# Nanobody substitutions against a 4-vinyl reductase domain protein

A phenylalanine near the C-terminus of the target, a 4-vinyl reductase (4VR) domain-containing protein from Candidatus Portnoybacteria, lies among aromatic side chains of the starting nanobody. The site extends from there to a highly charged N-terminal helix.

Target sequence: MKNSDFKETIERLRKLDARTRGDLLDVADDYLKKTGKAELLEKIVAKTADYGYSLTFKEIHAMRWYPVAMEIALFFSMIEILGWEEKDIKEFGKSFVKISFIERILAKYFIAVEKTYQQAPVIWRRHMDSGELETHEFNKAKKYCVLRLKGLDLHPLYCIFLAGMFEGMADFITGSKINRCQESQCVFRGDDYHEFIVSWE

Starting nanobody: QVQLAETGGGLVQPGGARTLSCAASESLSSLYFMGWYRQAPGKPRELVAEINRRGRKNYGDSLKGRFTISRDNAANTVNLQMNNLAPEDTALYYCNAYLYWGYSGTYYWGQGTQVTVSS

Co-folded model of the target and the binder:
Amino acid sequence: MKNSDFKETIERLRKLDARTRGDLLDVADDYLKKTGKAELLEKIVAKTADYGYSLTFKEIHAMRWYPVAMEIALFFSMIEILGWEEKDIKEFGKSFVKISFIERILAKYFIAVEKTYQQAPVIWRRHMDSGELETHEFNKAKKYCVLRLKGLDLHPLYCIFLAGMFEGMADFITGSKINRCQESQCVFRGDDYHEFIVSWE
Amino acid sequence: QVQLAETGGGLVQPGGARTLSCAASESLSSLYFMGWYRQAPGKPRELVAEINRRGRKNYGDSLKGRFTISRDNAANTVNLQMNNLAPEDTALYYCNAYLYWGYSGTYYWGQGTQVTVSS
Repeated sequence: MKNSDFKETIERLRKLDARTRGDLLDVADDYLKKTGKAELLEKIVAKTADYGYSLTFKEIHAMRWYPVAMEIALFFSMIEILGWEEKDIKEFGKSFVKISFIERILAKYFIAVEKTYQQAPVIWRRHMDSGELETHEFNKAKKYCVLRLKGLDLHPLYCIFLAGMFEGMADFITGSKINRCQESQCVFRGDDYHEFIVSWE
Repeated sequence: QVQLAETGGGLVQPGGARTLSCAASESLSSLYFMGWYRQAPGKPRELVAEINRRGRKNYGDSLKGRFTISRDNAANTVNLQMNNLAPEDTALYYCNAYLYWGYSGTYYWGQGTQVTVSS
């Protein structure tokens, strides 16, 4: 077992000037309740504290900024305690949209499929104060969209979570019954930025 | 196994400058992140600067502008230029590298080089 880089990742991120909204932290509590795993919350909180972040969900304010290292510590704690594999992480990202504040934000900015994707930088900035998400390409005829994330590199497993989130957002934005998202470029593999291809039927 | 060797530590006067260098046993193009961390007595190790294989740089809080990370592909080194040093910069400075191998990776660490800023 040589793939336990979580502690060193948190050490890296602790001093990184990047923050996340409290509504992204609240999703973990709601997820455990909705999936019948509420009894694991104390273990997840204890594990997050082992990473250096004491977390009391009643004291999380949805519109306040929190260190990104806290979000990633919680994310790693969930992976470890729940025994998640990559497919579970992607599914969590997809369900994240429906549990969190994000669906209400998308409804506020929805105009049309293409124009909603053009709002990607604004929607991203409401939840993250670092990195820039842009729609690099949108193709109505071929039913795909290319998203690029620059300037924020957290961890390879978080890229899987983001792909799930973008897939879940596509469920709302496109109205299609079948939406897919895969990361086509990854900074951790040596690319210049993260790139995600969203497609629908 | 990646091996890292730091050089450039030593005693420096307040307000002075110093360049740390880290030589890697593997080509820099095969290493994803390389970085510098420091650990002062009684404090946790903390990020100073990092650079990826495409040249994008990140800095720890309040160190941007005073410290500059760079890579020298010909010398196969990653360097840390430190300016306007103060006693609070006294620490053991570690080079590291991250080798990606799937949805996780491995961090490799040097032995560290001491920088001491005398008052």

That phenylalanine is target F188. Numbering runs sequentially along each chain, without an antibody scheme. All structures and effects on binding are computed, not measured, and may be mistaken. Substitutions are always in the nanobody, and each variant is compared with the parent sequence, the best design up to that point.

## 1. F33→P and Y103→P

F33 in CDR1 rests on target R12 and F188, and Y103 in CDR3 on target E86, L157 and I160. With proline at both, the variant is predicted to bind far worse. No reliable bound arrangement emerges. Proline removes both aromatic rings and constrains the backbone, and either effect could be responsible.

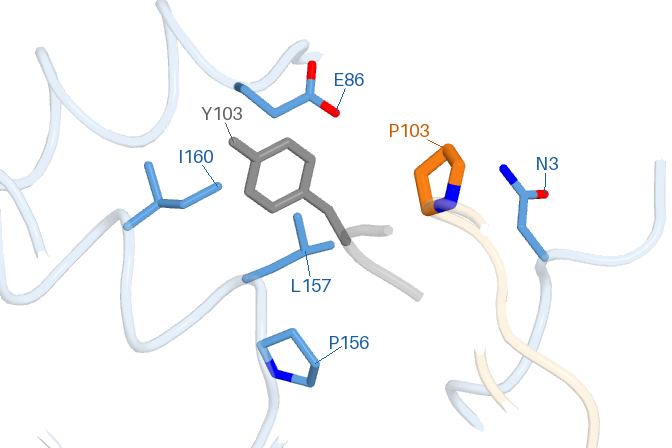
Y103→P overlaid on the parent's pose near target E86, L157 and I160, with the old side chain gray, the new one orange and target residues blue. These views use one predicted model apiece and draw its polar contacts as dashes; a bond that most other predictions lack is treated as absent in the text.

## 2. F33→I and S104→D

Isoleucine replaces the ring lying against target R12 and F188, while aspartate replaces a CDR3 serine that hydrogen-bonds to target D5. The modelled interface deteriorates sharply, leaving the new contacts uncertain. Aspartate may repel D5, and branched isoleucine may fit poorly where a flat ring sat.

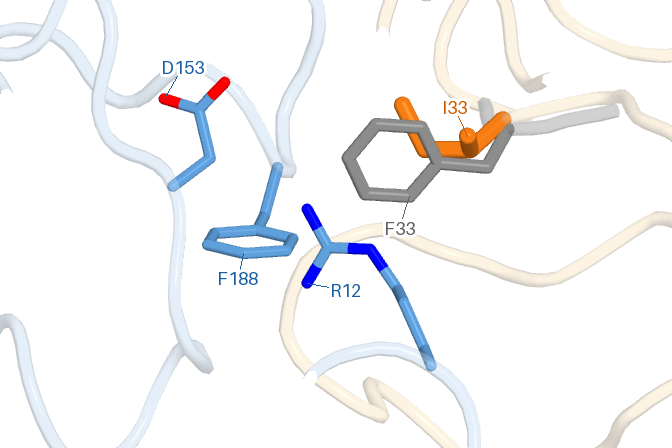
F33→I overlaid on the parent's pose, beside target R12 and F188.

## 3. F33→R and R56→K

Here F33, next to target R12 and F188, becomes arginine, and CDR2's R56, salt-bridged to target D153, becomes lysine. The pair is expected to hurt greatly, and the nanobody cannot be placed with confidence. Lysine keeps its position's charge, so a new positive charge near target R12 is the more obvious suspect, though neither substitution is tested alone.

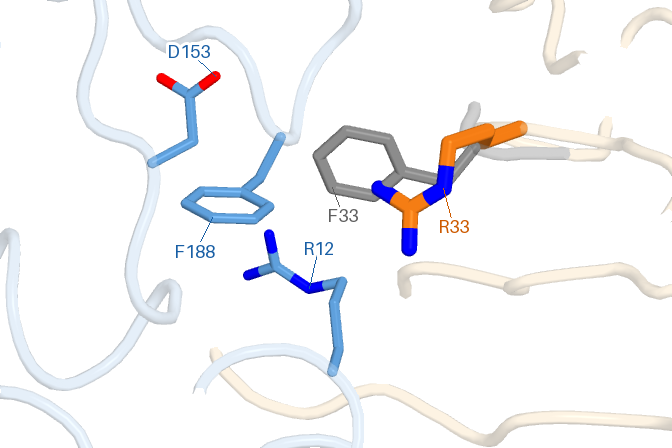
F33→R with target R12, D153 and F188.

## 4. R54→G and S104→Y

R54 in CDR2 lies along target G190, D191 and D192, hydrogen-bonding to the G190 backbone and forming a salt bridge with D192. S104 hydrogen-bonds to target D5. This variant is expected to be a stronger binder and becomes the parent sequence.

G54 only grazes target D192, but Y104 settles against target F6 and L157. Covering these hydrophobic side chains plausibly outweighs the lost polar contacts, although the glycine could also contribute.

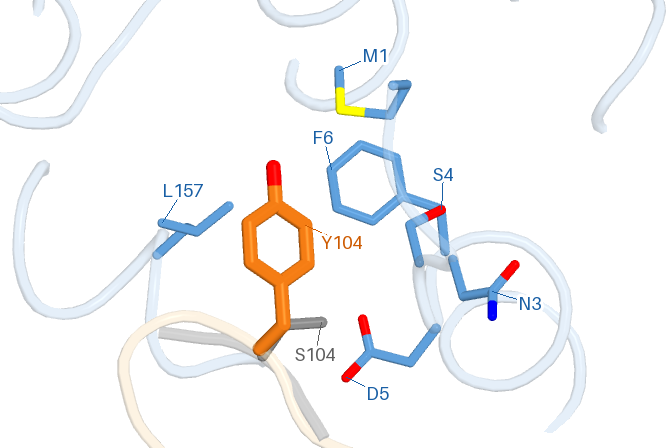
S104→Y with target D5, F6 and L157.

## 5. Y32→R and Y103→G

In the parent sequence, CDR1's Y32 leans on target F188, R189 and G190, while Y103 covers target E86, L157 and I160. Replacing both is predicted to be severely damaging. No dependable complex is found. Arginine may be repelled by target R189, and glycine may leave CDR3 too flexible.

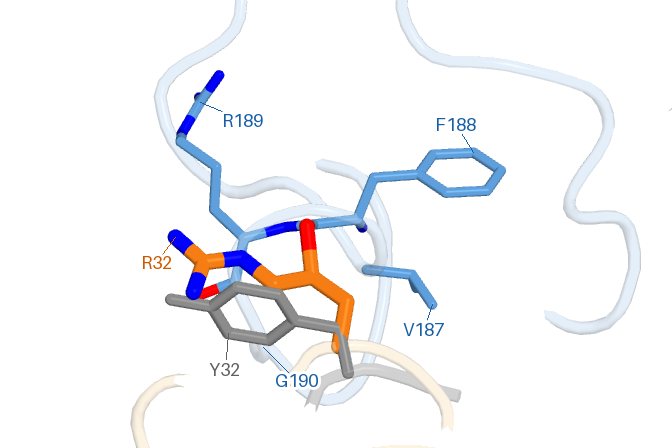
Y32→R with target F188, R189 and G190.

## 6. L31→F and Y32→F

Two CDR1 neighbours become phenylalanine: L31, which has no consistent target contact, and Y32, which meets target F188, R189 and G190. The result is expected to be a much weaker binder, with no settled position on the target. The old contacts do not explain why an added ring and a lost hydroxyl should cost so much.

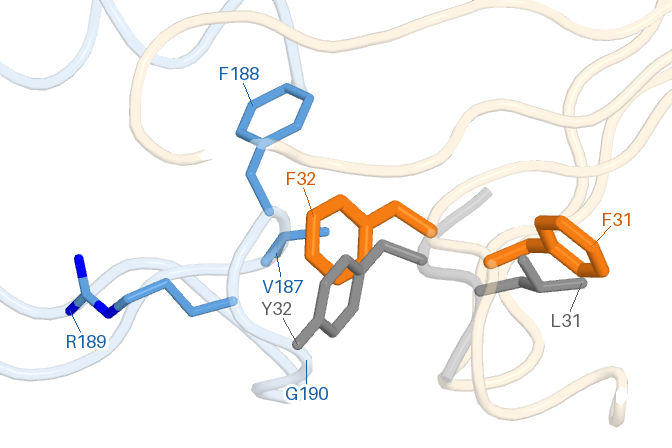
L31→F and Y32→F beside target V187 through G190.

## 7. Y100→F and Y107→N

Both tyrosines belong to CDR3, with Y100 against target P156, F188 and R189, and Y107 against target D5 and E8. The variant is predicted to bind much worse, and its contacts cannot be assigned. Phenylalanine preserves a ring whereas asparagine does not, so lost coverage of the N-terminal helix is a plausible cause. The Y100 hydroxyl could matter too.

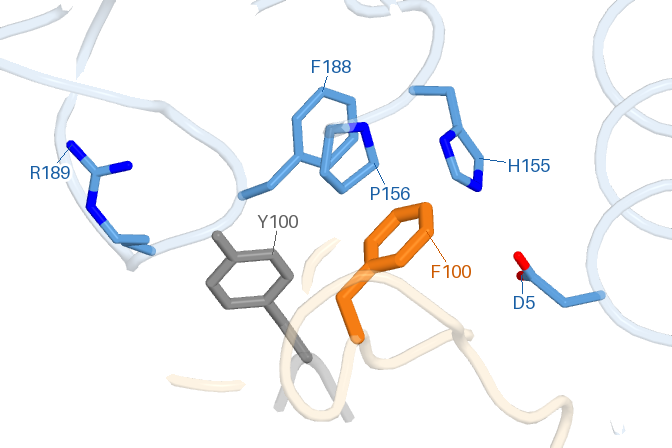
Y100→F with target P156, F188 and R189.

## 8. Y98→V and Y103→S

Y98 in CDR3 hydrogen-bonds to target D5 and touches target F188, while Y103 lies on target E86, L157 and I160. With smaller residues at both positions, the modelled interface improves greatly, and this variant becomes the parent sequence.

S103 hydrogen-bonds to target E86 and still touches L157, whereas V98 makes no lasting contact. Elsewhere, Y32 loses contact with target F188, and Y100 with target R189. The new hydrogen bond may help, or removing bulk may let CDR3 sit more comfortably around Y104. The two substitutions' contributions cannot be separated.

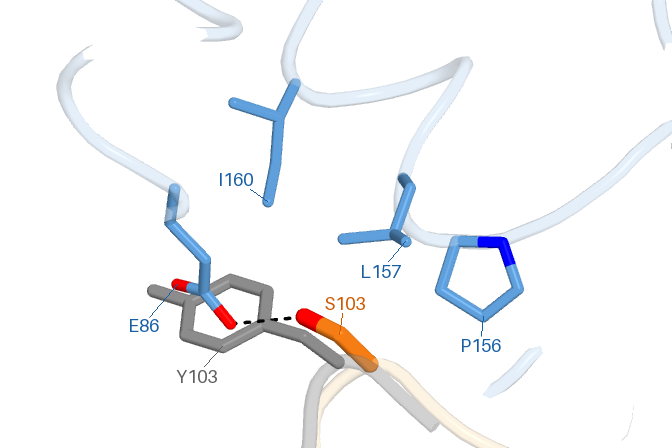
Y103→S with target E86, L157 and I160.

## 9. N58→W and Y59→H

In CDR2, N58 sits against target L16, and Y59 just brushes target K15. These substitutions are expected to hurt badly. No convincing binding mode remains, perhaps because tryptophan is too large for the space beside L16, or because histidine disturbs the local nanobody structure.

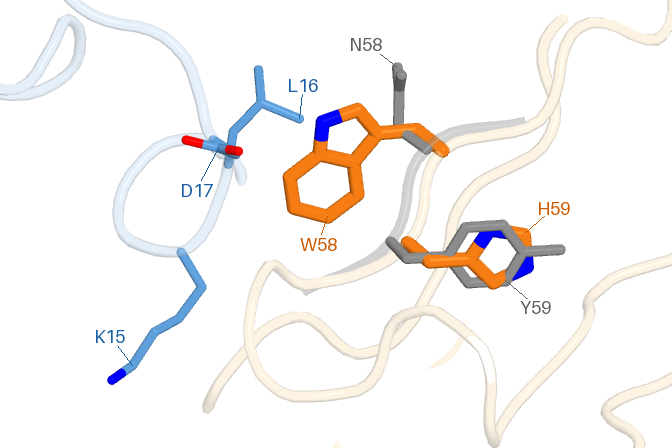
N58→W and Y59→H overlaid on the parent's pose, near target K15, L16 and D17.

## 10. F33→R and G54→H

F33 now rests on target V187 and F188, while G54 has only marginal contact with target D192. Arginine and histidine together are predicted to be highly damaging, and the complex is left poorly defined. As in variant 3, a charged side chain may be unsuited to this largely hydrophobic spot, though histidine could also strain CDR2.

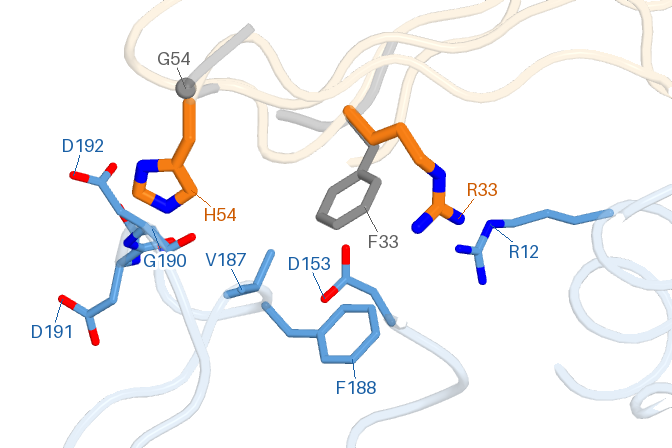
F33→R and G54→H overlaid on the parent's pose, with target R12, V187, F188 and D192.

## 11. L31→F and R56→G

L31 lightly touches target R189 and G190. R56 lies against target G151 and pairs with target D153. The variant is predicted to bind worse.

Neither new residue keeps a regular target contact, although Y32 regains target F188 and nanobody N52 meets target V187. The lost salt bridge probably outweighs those gains. Because a defined complex survives with F31, the larger loss in variant 6 may owe more to Y32→F, but the parent sequences differ.

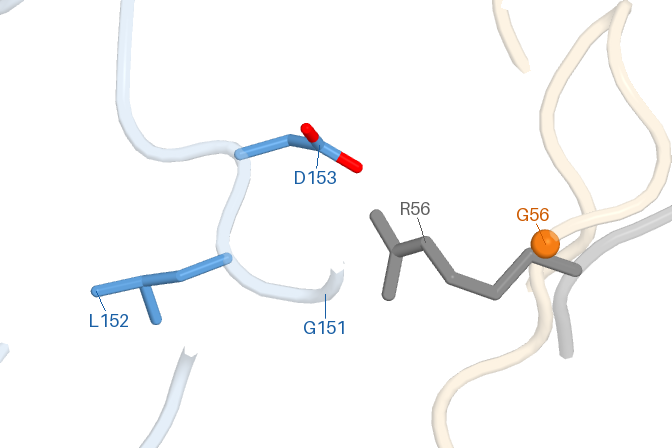
R56→G with target G151, L152 and D153.

## 12. F33→L and N52→H

Leucine takes the place of the ring on target V187 and F188, and histidine replaces CDR2's N52, which skims target D153 and V187. The modelled interface deteriorates markedly, with no trustworthy new contacts. Hydrophobicity without an aromatic ring may be insufficient at position 33, or histidine may crowd the same patch.

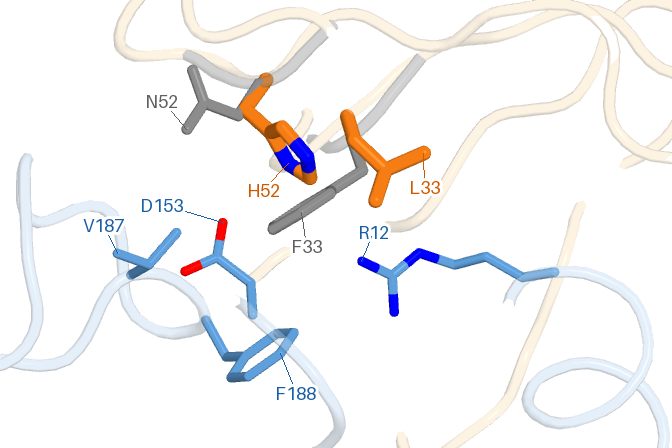
F33→L and N52→H overlaid on the parent's pose, near target D153, V187 and F188.

## 13. F33→L and Y104→L

The same leucine substitution beside target V187 and F188 is paired with another at Y104, which spans target M1, D5, F6 and L157. This variant is expected to be a far weaker binder. Its placement is uncertain, possibly because leucine lacks the reach and flat face of the rings it replaces.

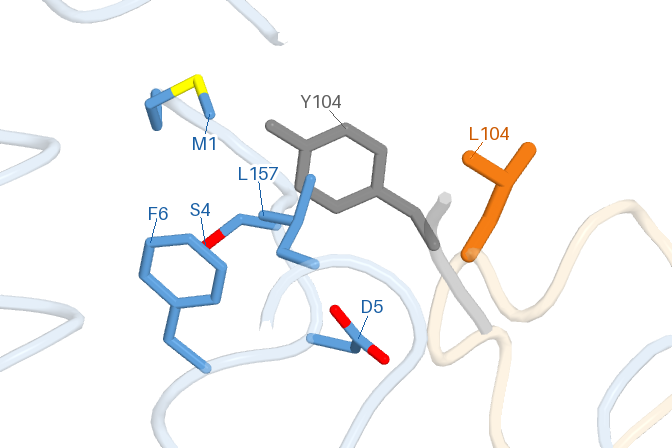
Y104→L overlaid on the parent's pose, with target M1, D5, F6 and L157.

## 14. R56→Y and Y107→I

R56 contacts target G151 and D153, while Y107 lies over target D5 and E8. Changing both is predicted to be very damaging, and no clear bound orientation results. Tyrosine cannot form the salt bridge, and isoleucine probably covers less of the helix.

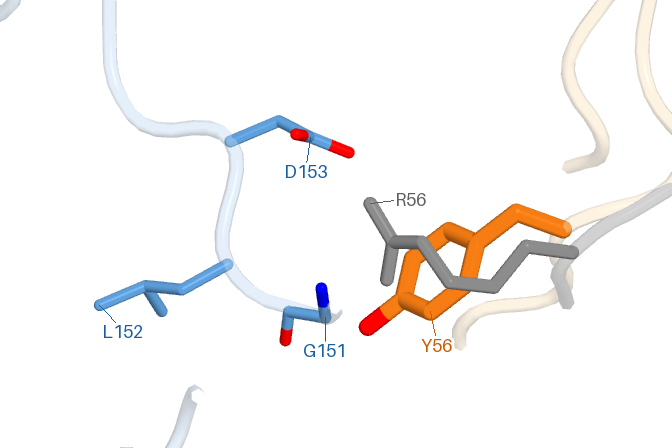
R56→Y overlaid on the parent's pose, near target G151 and D153.

## 15. R56→Y and Y107→N

Tyrosine again replaces the arginine paired with target D153, and asparagine now replaces the ring over target D5 and E8. The nanobody is predicted to bind far worse, with its contacts unresolved. Both polar and aliphatic replacements of Y107 accompany large losses, suggesting that its ring matters, although it never changes alone.

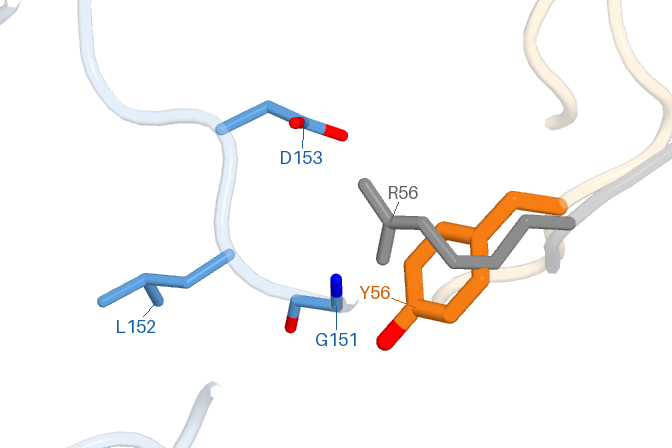
R56→Y superimposed on the parent's pose, with target G151, L152 and D153.

## The resulting design and what the predictions favor

The best design is variant 8, which carries R54→G, Y98→V, Y103→S and S104→Y and is predicted to bind far better than the starting nanobody.

Final sequence: QVQLAETGGGLVQPGGARTLSCAASESLSSLYFMGWYRQAPGKPRELVAEINRGGRKNYGDSLKGRFTISRDNAANTVNLQMNNLAPEDTALYYCNAVLYWGSYGTYYWGQGTQVTVSS

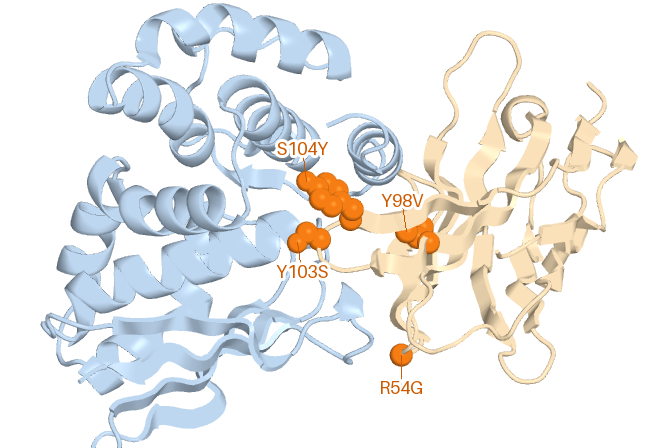
The final complex, with the target pale blue, the nanobody pale orange and side chains that differ from the start as orange spheres.

The predictions favor aromatic rings at selected nanobody positions: F33 on target V187 and F188, Y100 on target P156 and F188, Y104 on target F6 and L157, and Y107 on target D5 and E8. Alongside them, they favor a smaller residue at 98 combined with a small hydrogen-bond donor at 103, facing target E86.

Complementary charges surround these rings. R56 pairs with target D153 and appears worth keeping, whereas the R54 salt bridge is dispensable when Y104 is introduced. Nanobody R45, E46 and E50 pair with target E11, K15 and R12 respectively, though no variant tests them.

The predictions argue against replacing F33 or Y107, removing the charge at 56, adding bulk at 58, or placing like charges beside target D5, R12 or R189. Since every variant changes two residues, each of these single-position preferences remains an inference.